The target is chorismate mutase from Clostridiaceae: MIAIRGATTIDTDTPVKIKEATVELMRELIAQNGLKPEKMISVLFTATKDICSAYPGKYLREELGITDVPILHFQEMDVQGALGLCIRVMIHYDASVPGTSVYLRKAKSLRPDLAGAAEDSQR

The starting design is a 76-residue minibinder: GYESYRDIFLANQRRLARVRSREEAGEVLLRFARDMAAFARENGLPPVKARVEFGDGSVVDVDVSAIAAFDDDDLR

Predicted starting complex, target first:
């Protein structure tokens, strides 16, 4: 079992913006890792306190057709100076080869060491 | 008990590695959410707000602040 990580941001807390950002992130994680939904063991979403208009996991079901994987949503700690309007995901996945992490939009600042290259060995 | 959120996270990963079904994985996630909430309460950290959705669409909300903020008579 491996853990595959990703993060992105939105500019405004609305369901449409959460949907667009979540779908973009999940499609990129799926494409870069060749993910099969039936091999997903669980999906963890976290969102910063300033995101409260929708659960990202709703769009995993509605937009990507991933319907029977258990999903956990956490609200992130409200840390002063931390990146706001941020959605993070962790996929526990049935594979033995390490996956590729994906950081999009303003969330690229969380992994400056990845500077246009995908690496999962950090987390 | 646990010494950090990281220890709870690692325990969750060990349990997920042993699940034989998505139903079991959902139960592991619920335990994880509850352990996170209990750790936050026991250590005076900000309340944990979490939602577990199972593969069948059933939902359980975990909100330690709602439990810790009410006296026992309000919960009856």
């Amino acid at each position: 079992m491996i853990a595959i990580r990703g993060a992105t941001t939105i500019d405004t807390d609305t369901p449409v913006k959460i949907k667009e950002a979540t779908v973009e992130l999940m499609r990129e994680l799926i494409a870069q890792n060749g993910l099969k939904p039936e091999k997903m063991i669980s999906v963890l979403f976290t969102a910063t306190k300033d995101i409260c208009s929708a659960y990202p996991g709703k769009y995993l079901r509605e937009e990507l057709g991933i319907t029977d994987v258990p999903i956990l949503h956490f609200q992130e700690m409200d840390v002063q100076g931390a990146l706001g309007l941020c959605i993070r995901v962790m996929i526990h996945y049935d594979a033995s080869v390490p996956g590729t992490s994906v950081y999009l939009r303003k969330a690229k600042s969380l992994r400056p060491d990845l500077a246009g290259a995908a690496e999962d060995s950090q987390r | 008990g646990y010494e950090s959120y990281r220890d709870i996270f690692l325990a969750n990963q060990r349990r997920l590695a042993r699940v034989r079904s998505r139903e079991e994985a959902g139960e592991v996630l619920l335990r994880f959410a509850r352990d996170m909430a209990a750790f936050a309460r026991e250590n005076g950290l900000p309340p944990v707000k979490a939602r577990v959705e199972f593969g069948d669409g059933s939902v359980v909300d975990v909100d330690v602040s709602a439990i810790a903020a009410f006296d026992d008579d309000d919960l009856r």

The site lies along the target's β-sheet. A binder strand pairs with target I71, H73 and Q75, while two binder helices cover a largely nonpolar surface that includes target I41, P70, L72, F74 and M90. None of these binders has been made or tested, so every structure and binding effect is a prediction. Each candidate is compared with the baseline, the best design so far, and its replacements carry forward only if it becomes the new baseline.

The first candidate, with A33→I and E53→K, is predicted to associate less readily than the baseline. Binder E53 forms a salt bridge with target R61, and lysine turns that pairing into a meeting of positive charges. Repulsion is a likely cause, though the larger I33, now resting on target L72, may contribute as the binder shifts position.

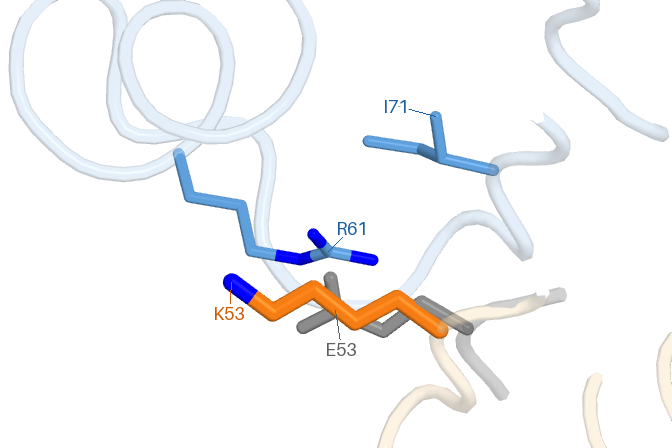
The E53→K replacement near target R61 and I71, with the old side chain gray, the new one orange and target residues blue. Only one of the repeated predictions is pictured each time, with dashes for its possible hydrogen bonds; only those that persist from model to model count as bonds in the text.

For R22→K with I67→V, the predicted result is an improvement, and both enter the baseline. Like arginine, K22 forms a salt bridge with target D68 and hydrogen bonds to the backbone of target P37 and M40, but it gives up the bond to E38 and the packing on V69 and P70. Binder position 67 has no lasting contact before or after, so the contacts do not explain the gain.

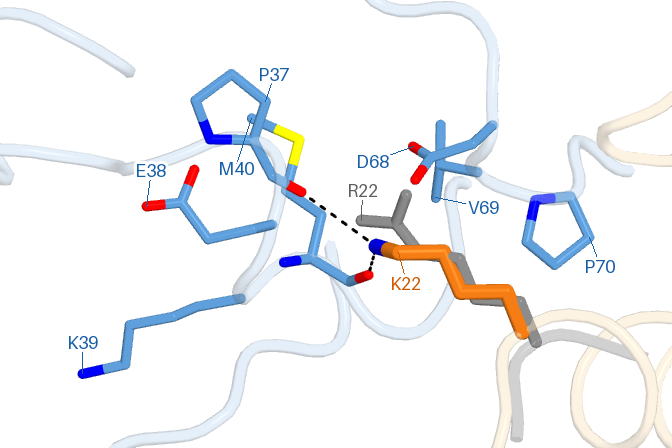
R22→K among target P37, E38, M40, D68, V69 and P70.

Adding L29→V and M36→V should make binding weaker. In the second helix, binder L29 lies against target S42, P70, I71 and L72, whereas valine reaches only P70 and L72. Binder V36 still meets target F74, but binder K22 loses its salt bridge. The shorter side chains probably fill the interface less well.

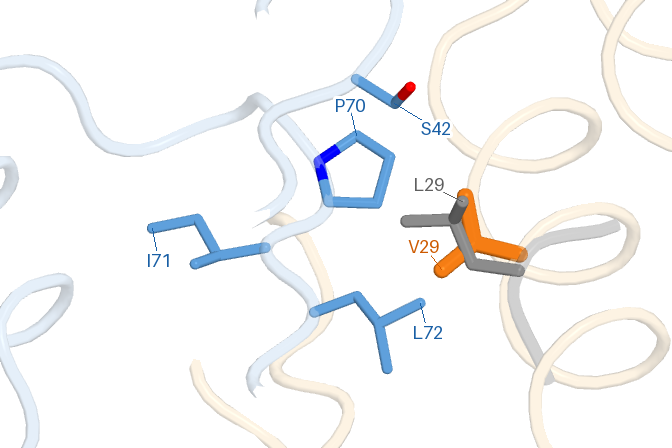
L29→V beside target S42, P70, I71 and L72.

Together, Q13→E and F32→Y strengthen predicted binding and join the baseline. Binder E13 keeps glutamine's hydrogen bond and packing with target H92, and Y32 covers target L72 and F74 as phenylalanine does. A carboxylate may be a better partner for histidine, but the contacts hardly change, and neither replacement can be credited separately.

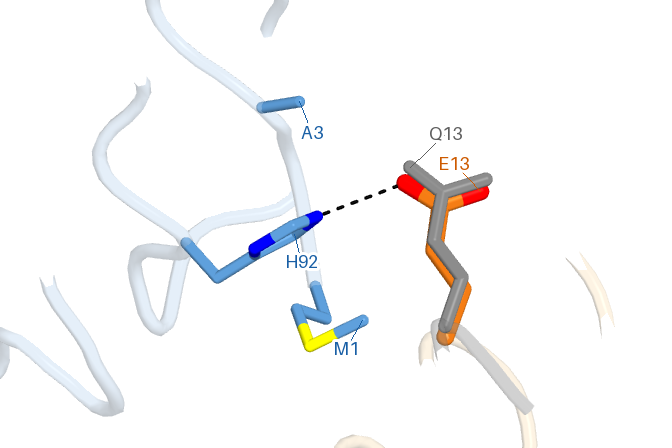
Q13→E with target M1, A3 and H92.

The candidate carrying K22→F and E53→D is expected to associate about as readily as the baseline, which stays. Binder F22 trades lysine's hydrogen bonds for broader packing on target E38, D68, V69 and P70. Binder D53 preserves the negative charge and the salt bridge to target R61. Both may be tolerated, or their effects may cancel.

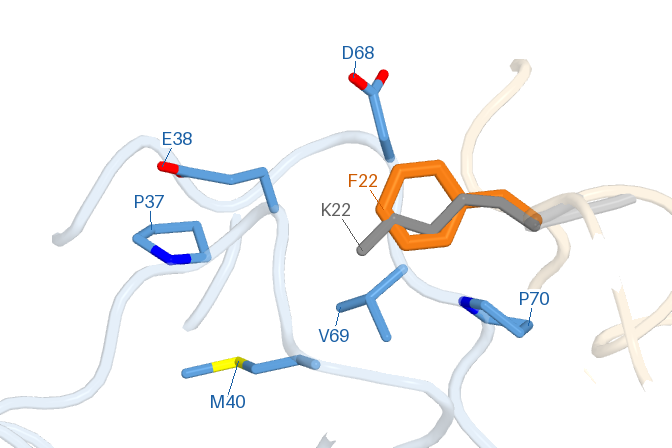
K22→F among target P37, E38, M40, D68, V69 and P70.

G55→A is computed to be a neutral change and is not kept. This binder loop glycine only grazes target R61, T67 and D68. Alanine's methyl group settles against D68, but so small a contact with a charged residue probably adds little.

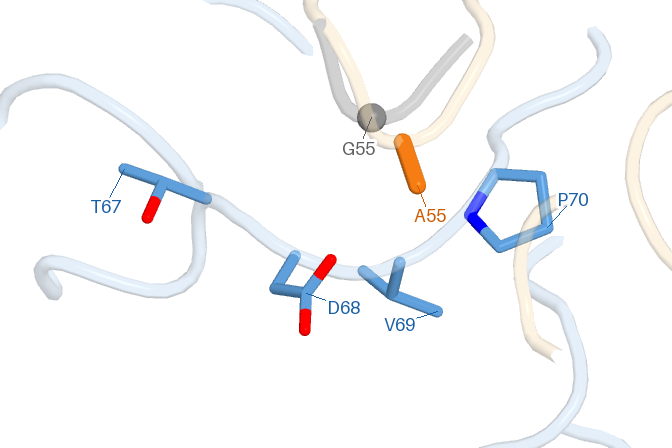
G55→A near target T67, D68, V69 and P70.

Introducing L16→V and A25→F should make binding far weaker. In the baseline, binder L16 rests on target M1 and H92, and A25 on target I41. The candidate has no reliable bound arrangement, so its contacts cannot be read. A ring may not fit where a methyl group sits, and shortening L16 may also cost packing.

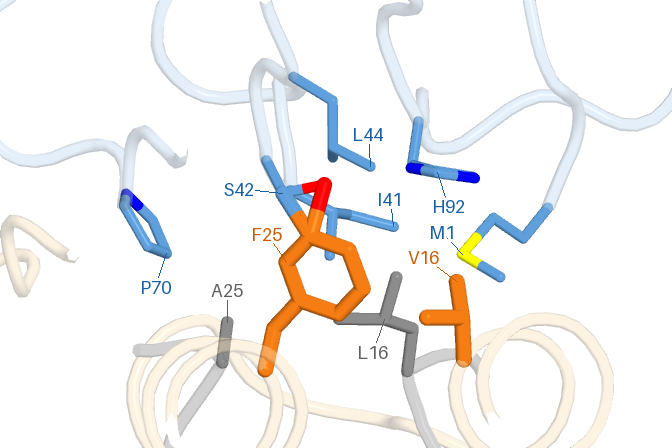
A25→F and L16→V with target M1, I41, S42, L44, P70 and H92.

L29→R with K49→L greatly weakens predicted binding. The candidate cannot be placed on the target with confidence. Binder K49 bonds to target Q75 through its backbone, which leucine could also do. Suspicion therefore falls more on R29, which would bring a charge to the nonpolar patch around target P70 and L72.

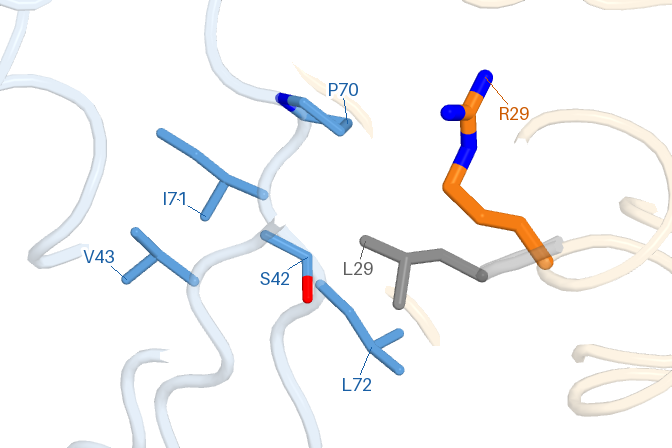
L29→R laid onto the earlier design's pose, beside target S42, V43, P70, I71 and L72.

With E13→L and R51→V, the binder is predicted to associate far less readily. Binder L13 touches target M1 and H92 but cannot form the side-chain hydrogen bond to H92. Likewise, V51 keeps its packing on target Y55 and its backbone bond to target H73, but loses the hydrogen bond to Y55. Nonpolar contact seems a poor substitute at one or both positions.

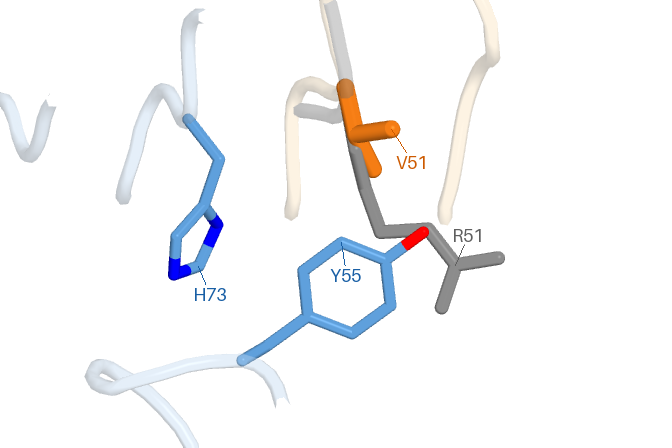
R51→V beside target Y55 and H73.

The prediction for F54→D is a large setback. On the binder's pairing strand, F54 only brushes target R61, and aspartate only brushes target P70, so the contacts offer no explanation. Phenylalanine may instead support the binder's own fold, and aspartate is generally a poor strand former.

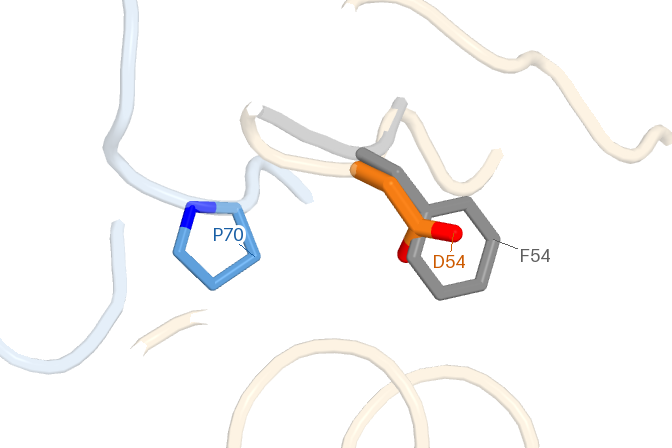
F54→D near target P70.

Adding S65→A should make binding tighter, and this candidate becomes the baseline. Neither residue at this binder loop position holds a target contact, but the surroundings change. Binder V64 gains packing on target F74 and binder A66 on target M77, while binder V48 moves from target F74 to Q75 and binder K49 loses its backbone bond to Q75. The benefit appears indirect, perhaps through the shape of the loop.

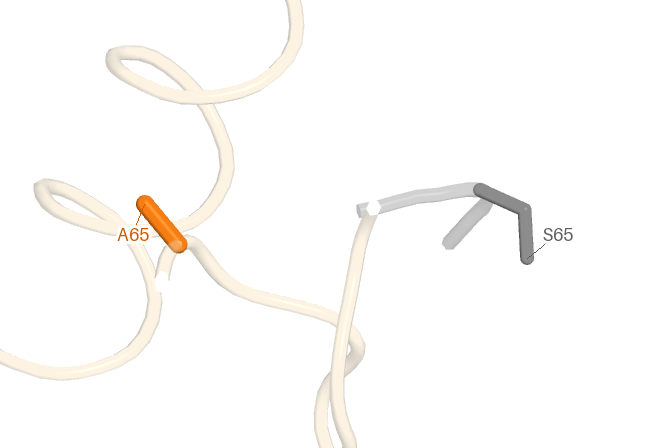
S65→A, with the old binder laid onto the new pose and no target residue close enough to draw.

L29→W with R51→F sharply weakens modelled binding. No dependable complex emerges. Tryptophan may be too bulky for leucine's place against target S42, P70, I71 and L72, though exchanging binder R51 for a rigid ring beside target Y55 could also be responsible.

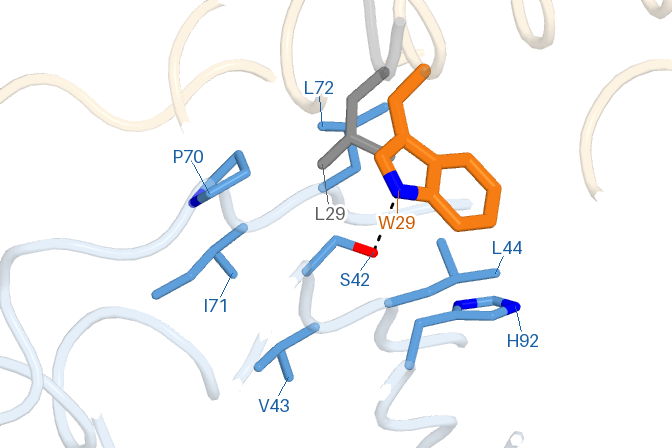
L29→W among target S42, V43, L44, P70, I71, L72 and H92.

The A69→E candidate is expected to associate far less readily than the baseline. Binder A69, in a loop, nestles against target E76 and R88, whereas glutamate keeps no stable target contact. Although R88 offers an opposite charge, the longer side chain may lack room or be repelled by E76.

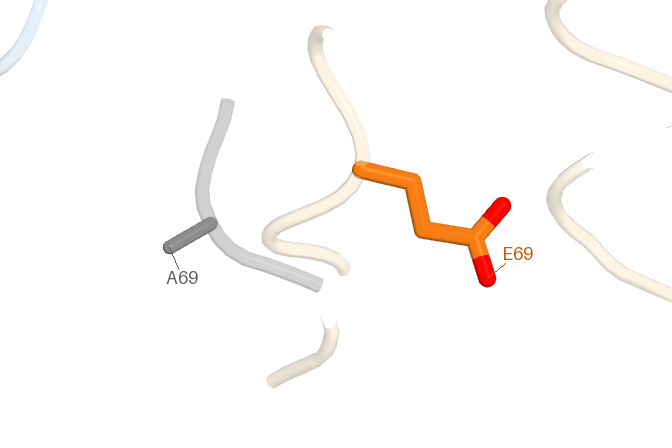
A69→E, with the old binder laid onto the new pose and no target residue within drawing range.

V48→I with A66→M amounts to a large predicted setback. Binder position 48 moves from target Q75 back to F74, and M66 loses alanine's contact with target M77. Binder K49 regains its backbone bond to Q75, but binder V67 loses its own, and both V64 and V67 leave F74. The added bulk seems to displace this stretch of the binder.

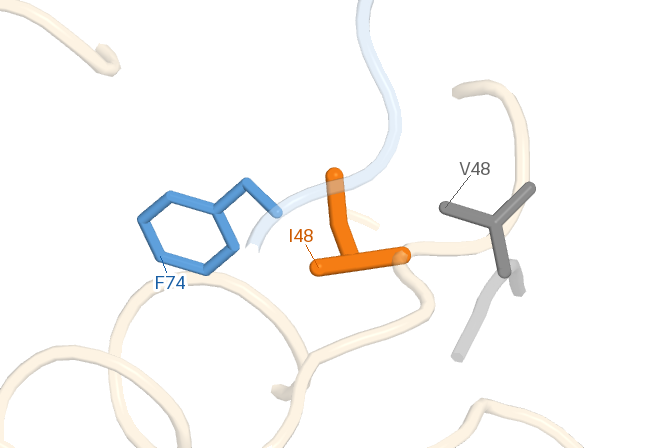
V48→I near target F74, with the old binder laid onto the new pose.

Introducing Y5→F and A25→F should make binding much weaker. In the baseline, binder Y5 lies on target M77 and A25 on target I41, but the candidate's placement is too uncertain to interpret. Both candidates containing F25 behave this way, which suggests crowding at position 25, although neither isolates it.

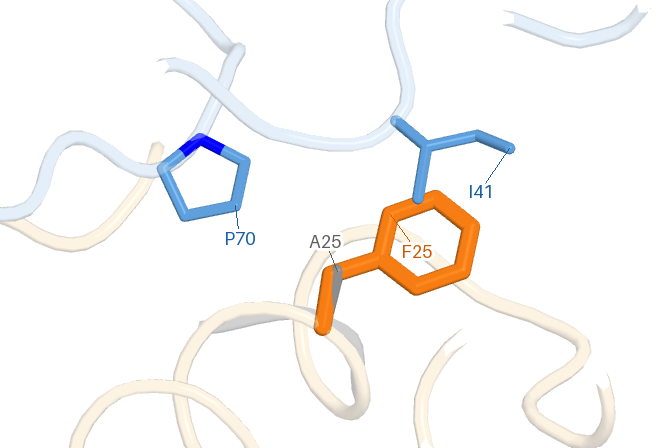
A25→F beside target I41 and P70.

L29→F with K49→N greatly weakens computed binding. Binder F29 keeps leucine's partners and adds target V43 and L44, while position 49 remains marginal to the interface. Elsewhere, binder Y5 loses its packing on target M77, and binder E13 on target H92. The ring may lever the first helix away, so wider contact at one position need not help the whole.

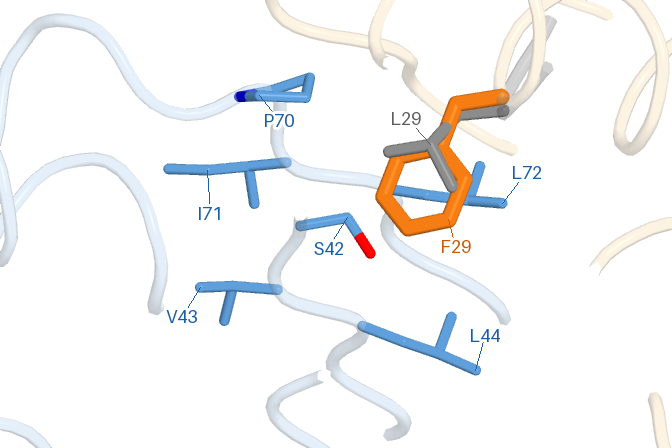
L29→F among target S42, V43, L44, P70, I71 and L72.

With A33→R, the binder is predicted to associate much less readily. Binder A33 lies just within reach of target L72 and F74. Arginine finds no steady partner, and binder A69 loses contact with target E76. A long, charged side chain probably fits poorly beside this nonpolar surface.

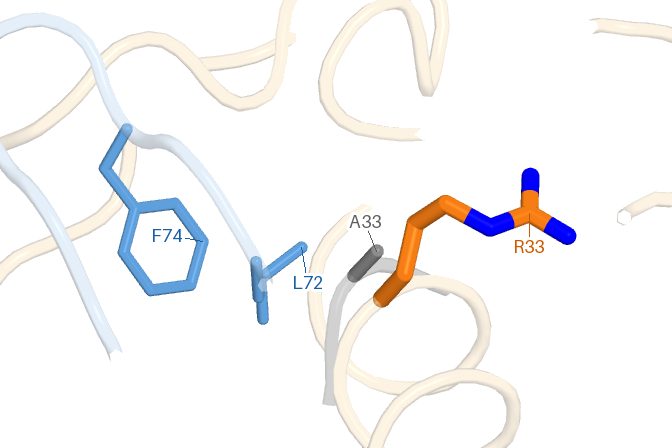
A33→R near target L72 and F74.

For A33→E with R76→A, the computed result is a large setback. Binder E33 presses a charged side chain against target L72, while the binder's terminal residue 76 swaps a glancing contact with target R5 for one with L110. Binder L16 and A25 gain packing, but Y5 and K22 lose some, and V67 loses its backbone bond to target Q75. The result fits a need for a small residue at 33, though R76→A may contribute.

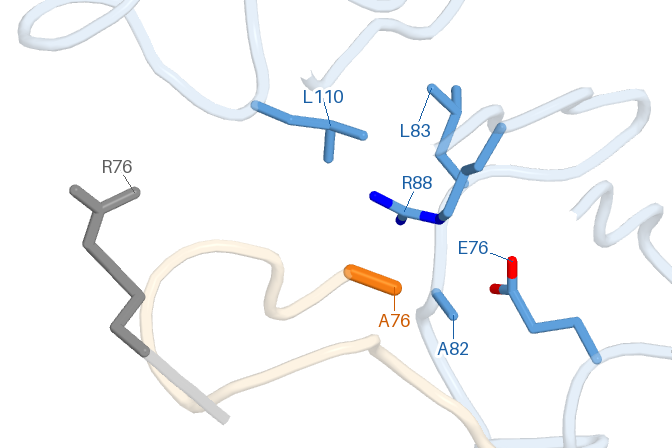
R76→A with target E76, A82, L83, R88 and L110, the old binder laid onto the new pose.

The best design carries Q13→E, R22→K, F32→Y, S65→A and I67→V, and is predicted to bind far better than the start.

Its sequence is: GYESYRDIFLANERRLARVRSKEEAGEVLLRYARDMAAFARENGLPPVKARVEFGDGSVVDVDVAAVAAFDDDDLR

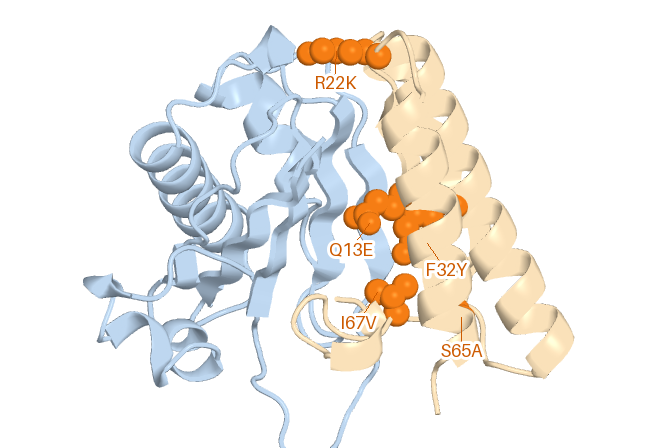
The final complex, with the target pale blue, the binder pale orange and side chains that differ from the start as orange spheres.

Against this target, the predictions favor a closely sized nonpolar center. Binder L29 fits the patch around target P70 and L72, Y32 and M36 cover target F74, and F9 and L16 meet target M90 and H92. Alanine is preferred at binder positions 25 and 33. Every candidate that enlarges either, or replaces L29, fares worse, although only A33→R does so without a second replacement.

Around that center, the predictions favor backbone pairing with target I71, H73 and Q75, backed by matching polar side chains: an acid at binder 53 for target R61, a hydrogen-bonding residue at binder 13 for target H92, and probably arginine at binder 51 beside target Y55. Lysine suits binder 22 near target D68, though that position appears more tolerant.

They also favor alanine at binder 65 and 69, and probably 66, in a loop that lies along target F74 to M77. Just beyond, binder F70 rests on target L44, T46 and M90, and binder D71 pairs with target R88. Binder F54 is worth keeping despite its side chain's slight contact with the target. The things to avoid are extra bulk or charge at the snug positions and a positive charge facing target R61.